Designing a minibinder against an archaeal AsnC family regulator

An exposed strand beside a helix poses a mixed chemical problem. The strand's backbone needs hydrogen-bond partners, the nearby hydrophobic side chains need cover, and the surrounding arginines and lysines are costly to take out of water. This site, on an AsnC family transcriptional regulator from Archaea, presented all of these demands to a 64-residue minibinder.

The target sequence was: MDELDRKILKSLIEDGRASYREISKRVGAPPATVHARVKKLMSLGVIKGFAPVIDPVKLGLELTALILVRASGPYLVEVEKDIAEYENVCAVYDITGEYDIAVVARFRGREELNRFVKRLLAHRHVERTFTSIVLNVVKEDFTPRP

The starting binder was: MKYTVRLDDDAKIVYDPDDGFVDLIFKDGSVKRVSLEETKDGEVYAVFRYNGELKRVLVAKEEQ

This is the structural model for those sequences.
């Protein structure tokens, strides 16, 4: 990845709706070159896709929780995949420590969170959960900087 | 039905299984929301710092 690629990425991070013509002006390269570089970055998996950044509170998802899950070792991948299929789950991490899986999930309220945790514990290979409720989001930005 | 566990003269823990929240309630009426650890066997633990120490207190055992 060269300097031009980094400039194109920076431009797209600031405005994901920027046209190739707009990016061309910002980085000083022809639009055809920008198009080819974006296509390359997508084929290499550097750019995984394009999506709006959405405020969950504006959708009524006012409660966020960090949930640690302990699962039976032989079935860890199965449990992770099952958890990842829930629409309200934003992240699933395979982690080190006393727990095996870290989950970030959003809910409309306490009742939905409680039901979700009970569903996790109903999974035959889930042994234990540890739930921390997010009291305040100070910063949340998963976009890495080139 | 709520579960209550007395910590000491100054504080108690209340767990409401209907909404899944655990609160630490002090003698002066103040309330602190605390973390919850639950097992497949129906055990529910409150997990929190109290007087500088990490506490893990069984507050309920629900039937399967």
């Amino acid at each position: 990845m060269d300097e031009l690629d980094r400039k194109i990425l920076k431009s797209l991070i600031e405005d994901g709706r920027a046209s190739y013509r707009e990016i061309s002006k910002r980085v000083g390269a022809p639009p055809a070159t920008v198009h080819a570089r974006v296509k390359k970055l997508m084929s290499l998996g550097v750019i995984k896709g394009f999506a709006p950044v959405i405020d969950p509170v504006k959708l009524g998802l006012e409660l966020t929780a960090l949930i640690l899950v302990r699962a039976s070792g032989p079935y860890l991948v199965e449990v992770e995949k099952d958890i990842a299929e829930y629409e309200n789950v934003c992240a699933v991490y395979d982690i080190t420590g006393e727990y095996d899986i870290a989950v970030v999930a959003r809910f409309r309220g306490r009742e939905e969170l409680n039901r979700f945790v009970k569903r996790l514990l109903a999974h035959r290979h889930v042994e234990r959960t540890f739930t921390s409720i997010v009291l305040n989001v100070v910063k949340e930005d998963f976009t890495p900087r080139p | 039905m709520k579960y209550t566990v007395r910590l000491d003269d100054d504080a108690k823990i209340v767990y409401d299984p209907d909404d899944g929240f655990v609160d630490l309630i002090f003698k002066d009426g103040s309330v602190k929301r605390v973390s919850l650890e639950e097992t497949k066997d129906g055990e529910v633990y409150a997990v929190f710092r109290y007087n500088g120490e990490l506490k893990r207190v069984l507050v309920a055992k629900e039937e399967q």

Every structure and every change in binding described here was predicted by computation, and none was measured.

At the start, binder residues 36, 38 and 40 paired backbone to backbone with the target's Thr131, Thr129 and Glu127. The binder's Phe21 lay against the target's Arg110, Leu113 and Ile133, while acidic binder side chains formed salt bridges with the target's Arg110, Lys118 and Arg128. Each trial made one or more swaps in the best binder so far, called the parent, and was compared with it.

Trial 1 swapped Asp23 to Glu and Leu36 to Phe, and the predicted effect was strongly positive. Asp23 had no steady partner, whereas the longer Glu formed a salt bridge with the target's Arg110. Phe36 kept the backbone pairing with the target's Thr131 and also packed against that residue. Either the added reach or the aromatic surface could have supplied the gain. Both swaps were carried forward.

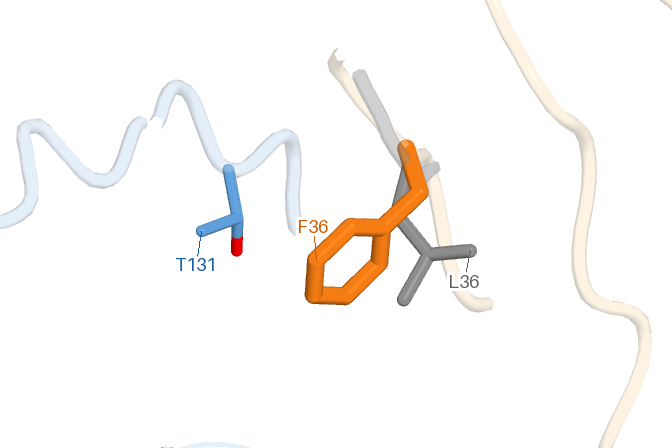
Leu36 to Phe beside the target's Thr131, with the old side chain in gray, the new one in orange and the target in blue. In every panel, a dashed line is a polar contact in that particular model; some don't hold up in repeat predictions, and the text doesn't count them.

Trial 2, Gly20 to Asn with Ser35 to Asp, underperformed the parent in silico. Asn20 rested on the target's Asn114, which Gly had only grazed, but the binder's Pro17 lost its backbone hydrogen bond to that residue. Asp35 kept the serine's contacts with the target's Phe130 and Ser132 and packed more closely on the latter. Crowding at either position may have been responsible, and the parent was kept.

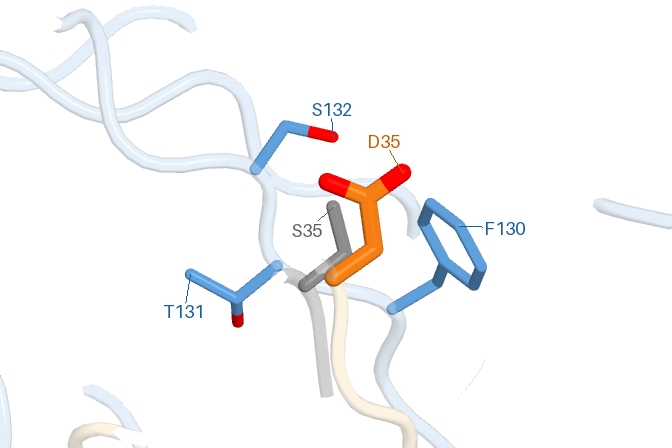
Ser35 to Asp, with the target's Phe130, Thr131 and Ser132.

In trial 3, Phe21 to Leu and Glu23 to Gln had a negative predicted effect. Leu21 still touched the target's Arg110 and Ile133 but no longer reached its Leu63 and Leu113, and neutral Gln23 gave up the salt bridge to Arg110. Hydrophobic cover and charge pairing were reduced together, so their costs could not be separated.

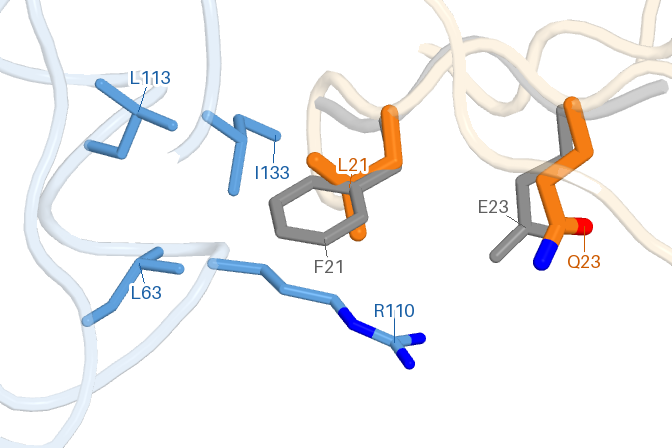
Phe21 to Leu and Glu23 to Gln, with the target's Leu63, Arg110, Leu113 and Ile133.

Trial 4 combined Asp19 to Glu with Glu38 to Lys and underperformed in silico. Glu19 held the salt bridge to the target's Arg110 but stopped packing against it. Lys38 retained only the backbone pairing, losing the glutamate's salt bridge to the target's Lys118 and its packing there and on Leu121. A positive charge near Lys118 was plausibly unwelcome, although that swap was not tested alone.

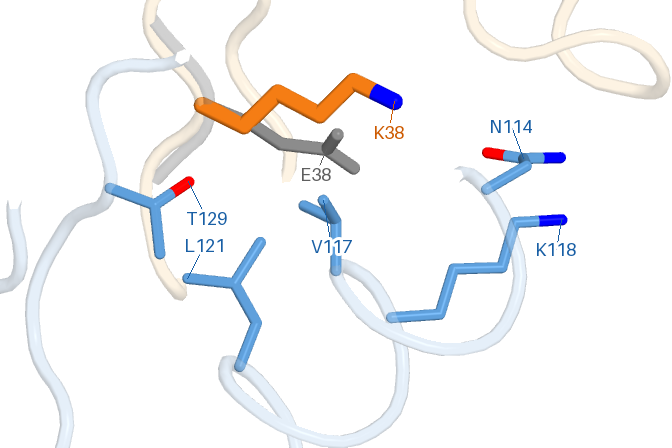
Glu38 to Lys, with the target's Asn114, Val117, Lys118, Leu121 and Thr129.

Trial 5 made the single swap Glu38 to Asn, which outperformed the parent in silico. Asn38 gave up the salt bridge to the target's Lys118, settled against its Val117 and Leu121, and stayed paired with its Thr129. Nearby, the binder's Phe36 gained contact with the target's Ile133. A compact, neutral residue may have let the strand seat better, repaying the loss of an ion pair. This design became the parent.

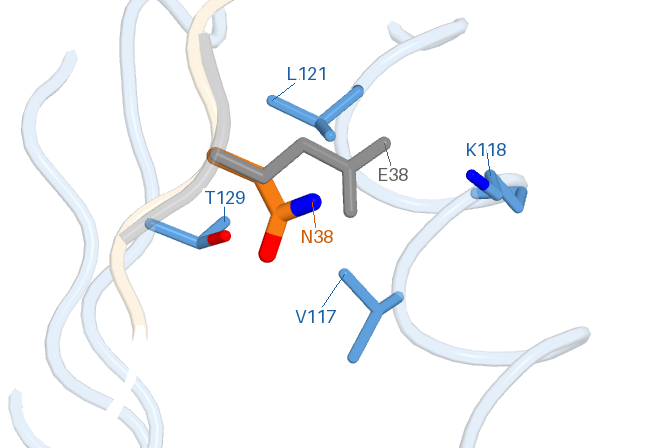
Glu38 to Asn, with the target's Val117, Lys118, Leu121 and Thr129.

For trial 6, Phe36 to Tyr with Val57 to Ile, the predicted effect was positive. The contacts did not explain why. Tyr36 met the target's Thr131 and Ile133 just as Phe had, and neither residue at binder position 57 engaged the target consistently. Both swaps passed into the new parent.

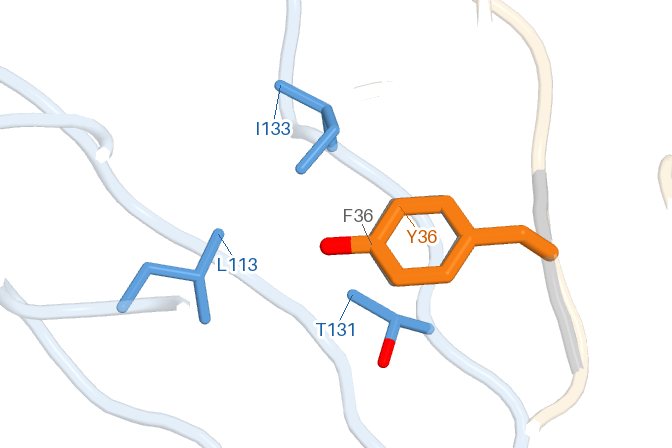
Phe36 to Tyr, with the target's Leu113, Thr131 and Ile133.

Trial 7 changed Asp10 to Glu, with an essentially neutral predicted effect. This binder loop position kept its charge and had no lasting contact with the target in either form. The swap was not adopted.

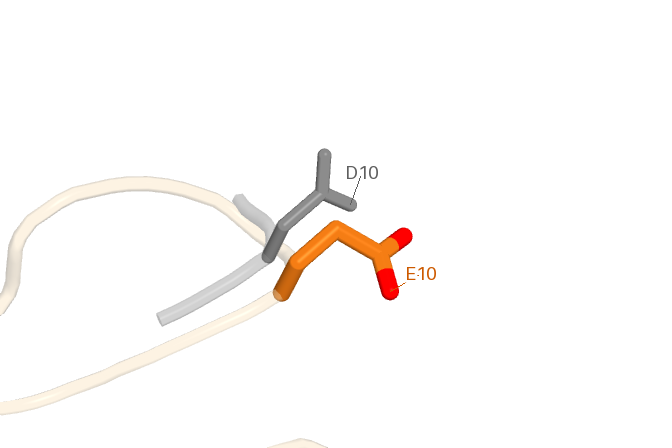
Asp10 to Glu, with no target residue close enough to be drawn.

In trial 8, Asn38 to Tyr underperformed in silico. In this parent, Asn38 leaned on the target's Leu121, and the ring extended that contact to Val117 and Lys118 while preserving the backbone pairing. However, the binder's Tyr36 came away from the target's Ile133. Bulk at position 38 appeared to buy local contact at the expense of fit farther along the strand.

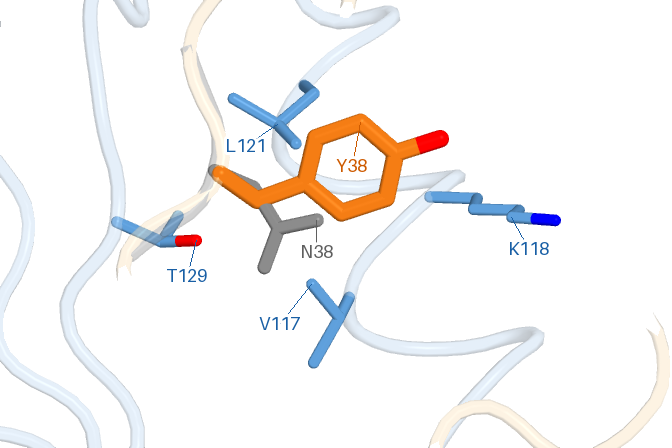
Asn38 to Tyr, with the target's Val117, Lys118, Leu121 and Thr129.

Trial 9 paired Asp19 to Thr with Tyr36 to Phe, and its predicted effect was negative. Thr19 remained against the target's Arg110 but could not form a salt bridge, and the backbone of the binder's Pro17 lost a hydrogen bond to the target's Lys118. Phe36 reproduced the tyrosine's contacts. This trial alone could not show which swap mattered.

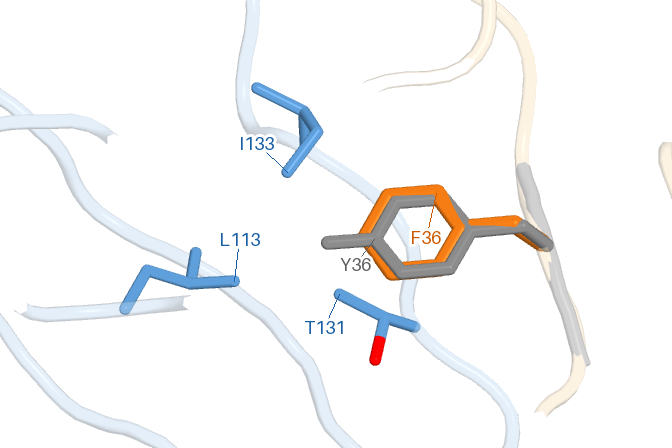
Tyr36 to Phe, with the target's Leu113, Thr131 and Ile133.

With Tyr36 to Phe and Glu62 to Leu, trial 10 underperformed the parent in silico. Leu62 forfeited the salt bridge to the target's Lys118, which also lost its hydrogen bond to the binder's Pro17. Contacts at binder position 36 were again unchanged. The cost could have come from the missing charge, the missing hydroxyl or both.

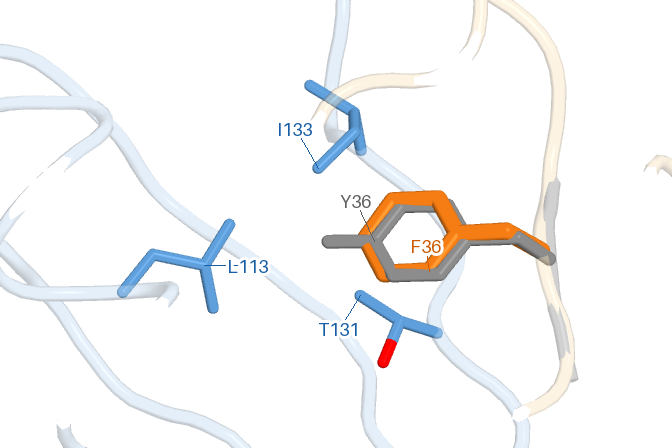
Tyr36 to Phe, shown near Leu113, Thr131 and Ile133 of the target.

Trial 11 made Asp19 to Thr alone, and the predicted effect was negligible, so the parent stayed. Thr19 still touched the target's Arg110, but the salt bridges to it from binder positions 19 and 23 disappeared. Because this was tolerated, Tyr36 to Phe became the likelier cause of the decline in trial 9. By inference the tyrosine hydroxyl was useful, even without an evident partner on the target.

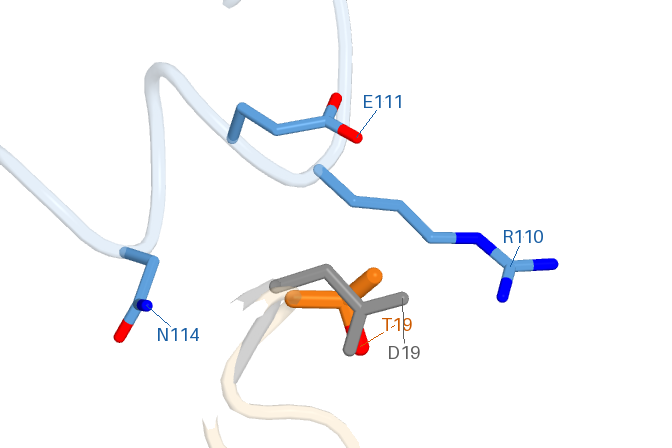
Asp19 to Thr, with the target's Arg110, Glu111 and Asn114.

Trial 12, Thr4 to Ala with Asp19 to Thr, performed about level with the parent in silico. Binder position 4 had no steady target contact before or after, and the same salt bridges to the target's Arg110 were lost, again suggesting that they were dispensable in this parent. Neither swap was retained.

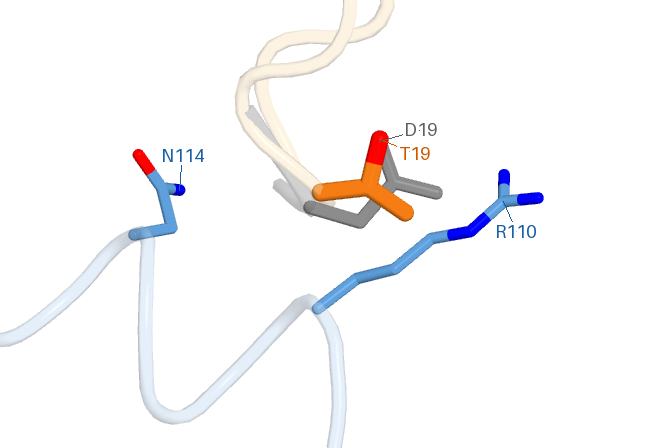
Asp19 to Thr, with the target's Arg110 and Asn114.

Trial 13 brought together Pro17 to Gly and Asn38 to Tyr, for a negative predicted effect. Gly17 preserved the backbone hydrogen bonds to the target's Asn114 and Lys118. Tyr38 added packing on that lysine, while the binder's Tyr36 again lost the target's Ile133. The resemblance to trial 8 pointed to the bulky ring, although a more flexible loop may have contributed.

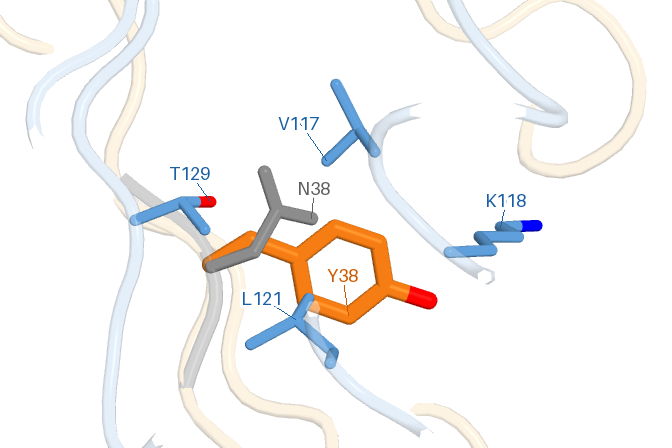
Asn38 to Tyr, shown near Val117, Lys118, Leu121 and Thr129 of the target.

In trial 14, Tyr45 to Phe had no appreciable predicted effect. Either ring only brushed the target's Arg128, so this hydroxyl seemed to matter little. The parent kept Tyr45.

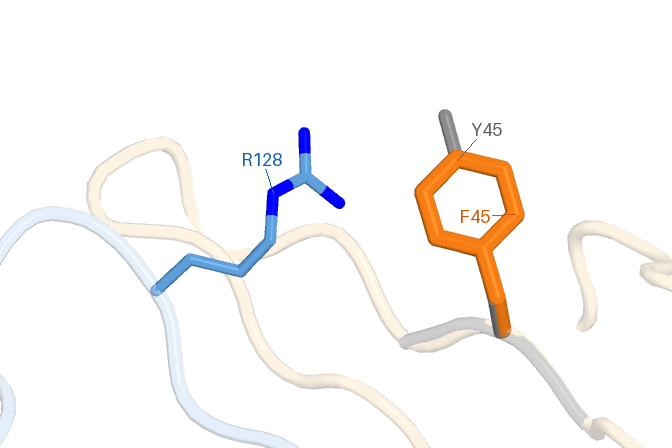
Tyr45 to Phe, with the target's Arg128.

Trial 15 swapped Ser35 to Gln and underperformed in silico by a wide margin. Gln35 still lay on the target's Phe130 and hydrogen-bonded to its Ser132, now packing there too, but the binder's Asp18 lost its backbone hydrogen bond to the target's Asn114. Together with trial 2, this suggested a tight space in which a side chain larger than serine disturbed the fit elsewhere.

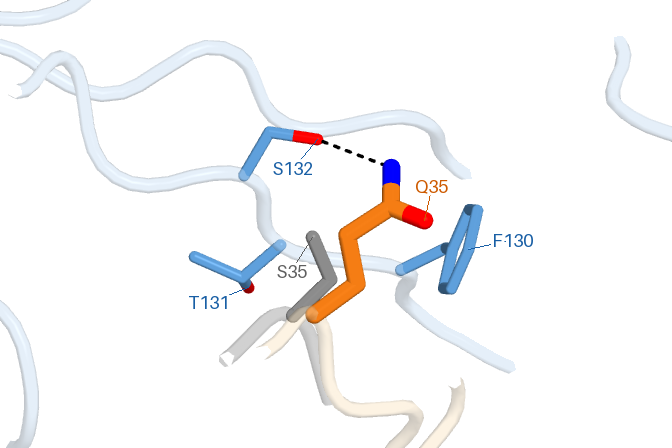
Ser35 to Gln, with the target's Phe130, Thr131 and Ser132.

Trial 16 changed Arg33 to Tyr and Glu37 to His, and the predicted effect was negative. Tyr33 replaced a like-charge approach to the target's Arg110 with a hydrogen bond, and packed on that arginine and the target's Leu135. His37 removed a similar approach to the target's Glu98 and stayed in contact with its Tyr99 and Phe130, but lost the salt bridge and packing with its Arg128. The binder's Tyr36 also left the target's Ile133. These losses may have outweighed the relief from repulsion, though neither swap was isolated.

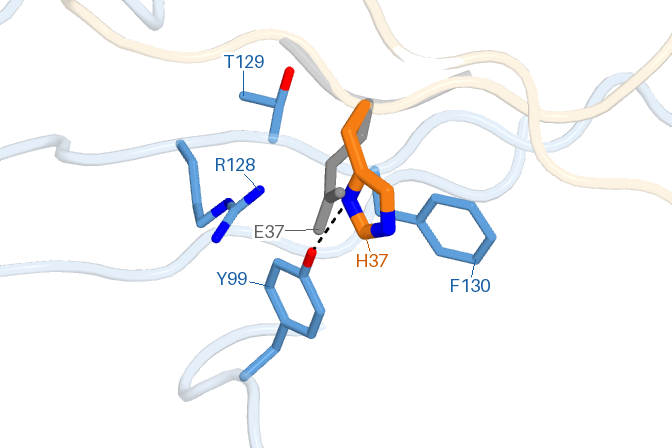
Glu37 to His, with the target's Tyr99, Arg128, Thr129 and Phe130.

The best design overall came from trial 6. It differed from the start by Asp23 to Glu, Leu36 to Tyr, Glu38 to Asn and Val57 to Ile. It far outperformed the starting binder in silico, and its interface was predicted with confidence.

Its sequence was: MKYTVRLDDDAKIVYDPDDGFVELIFKDGSVKRVSYENTKDGEVYAVFRYNGELKRILVAKEEQ

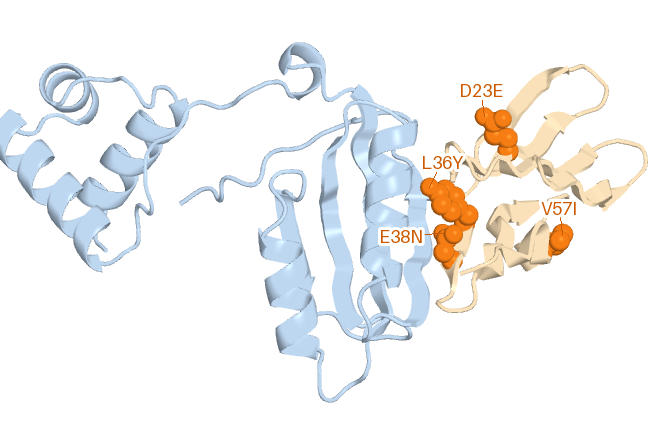
The whole final complex, with the target in pale blue, the binder in pale orange and the side chains that differ from the start as orange spheres.

For this target, the predictions favored a binder whose residues 36, 38 and 40 paired with the backbone of the target's Thr131, Thr129 and Glu127. Along that stretch they preferred a small hydrogen-bonding Ser at 35, an aromatic residue at 36, apparently Tyr over Phe, and a compact, neutral Asn at 38. Less certainly, since the evidence came from combined swaps, they favored the binder's Phe21 over the target's hydrophobic patch, and glutamates at binder positions 23, 37 and 62 facing the target's Arg110, Arg128 and Lys118. Salt bridges were not all essential, and those to Arg110 could be lost at little predicted cost. The changes to avoid were a larger residue at binder position 35, a bulky ring or probably a positive charge at 38, and swaps that gained local contact while pulling the binder's Tyr36 away from the target's Ile133.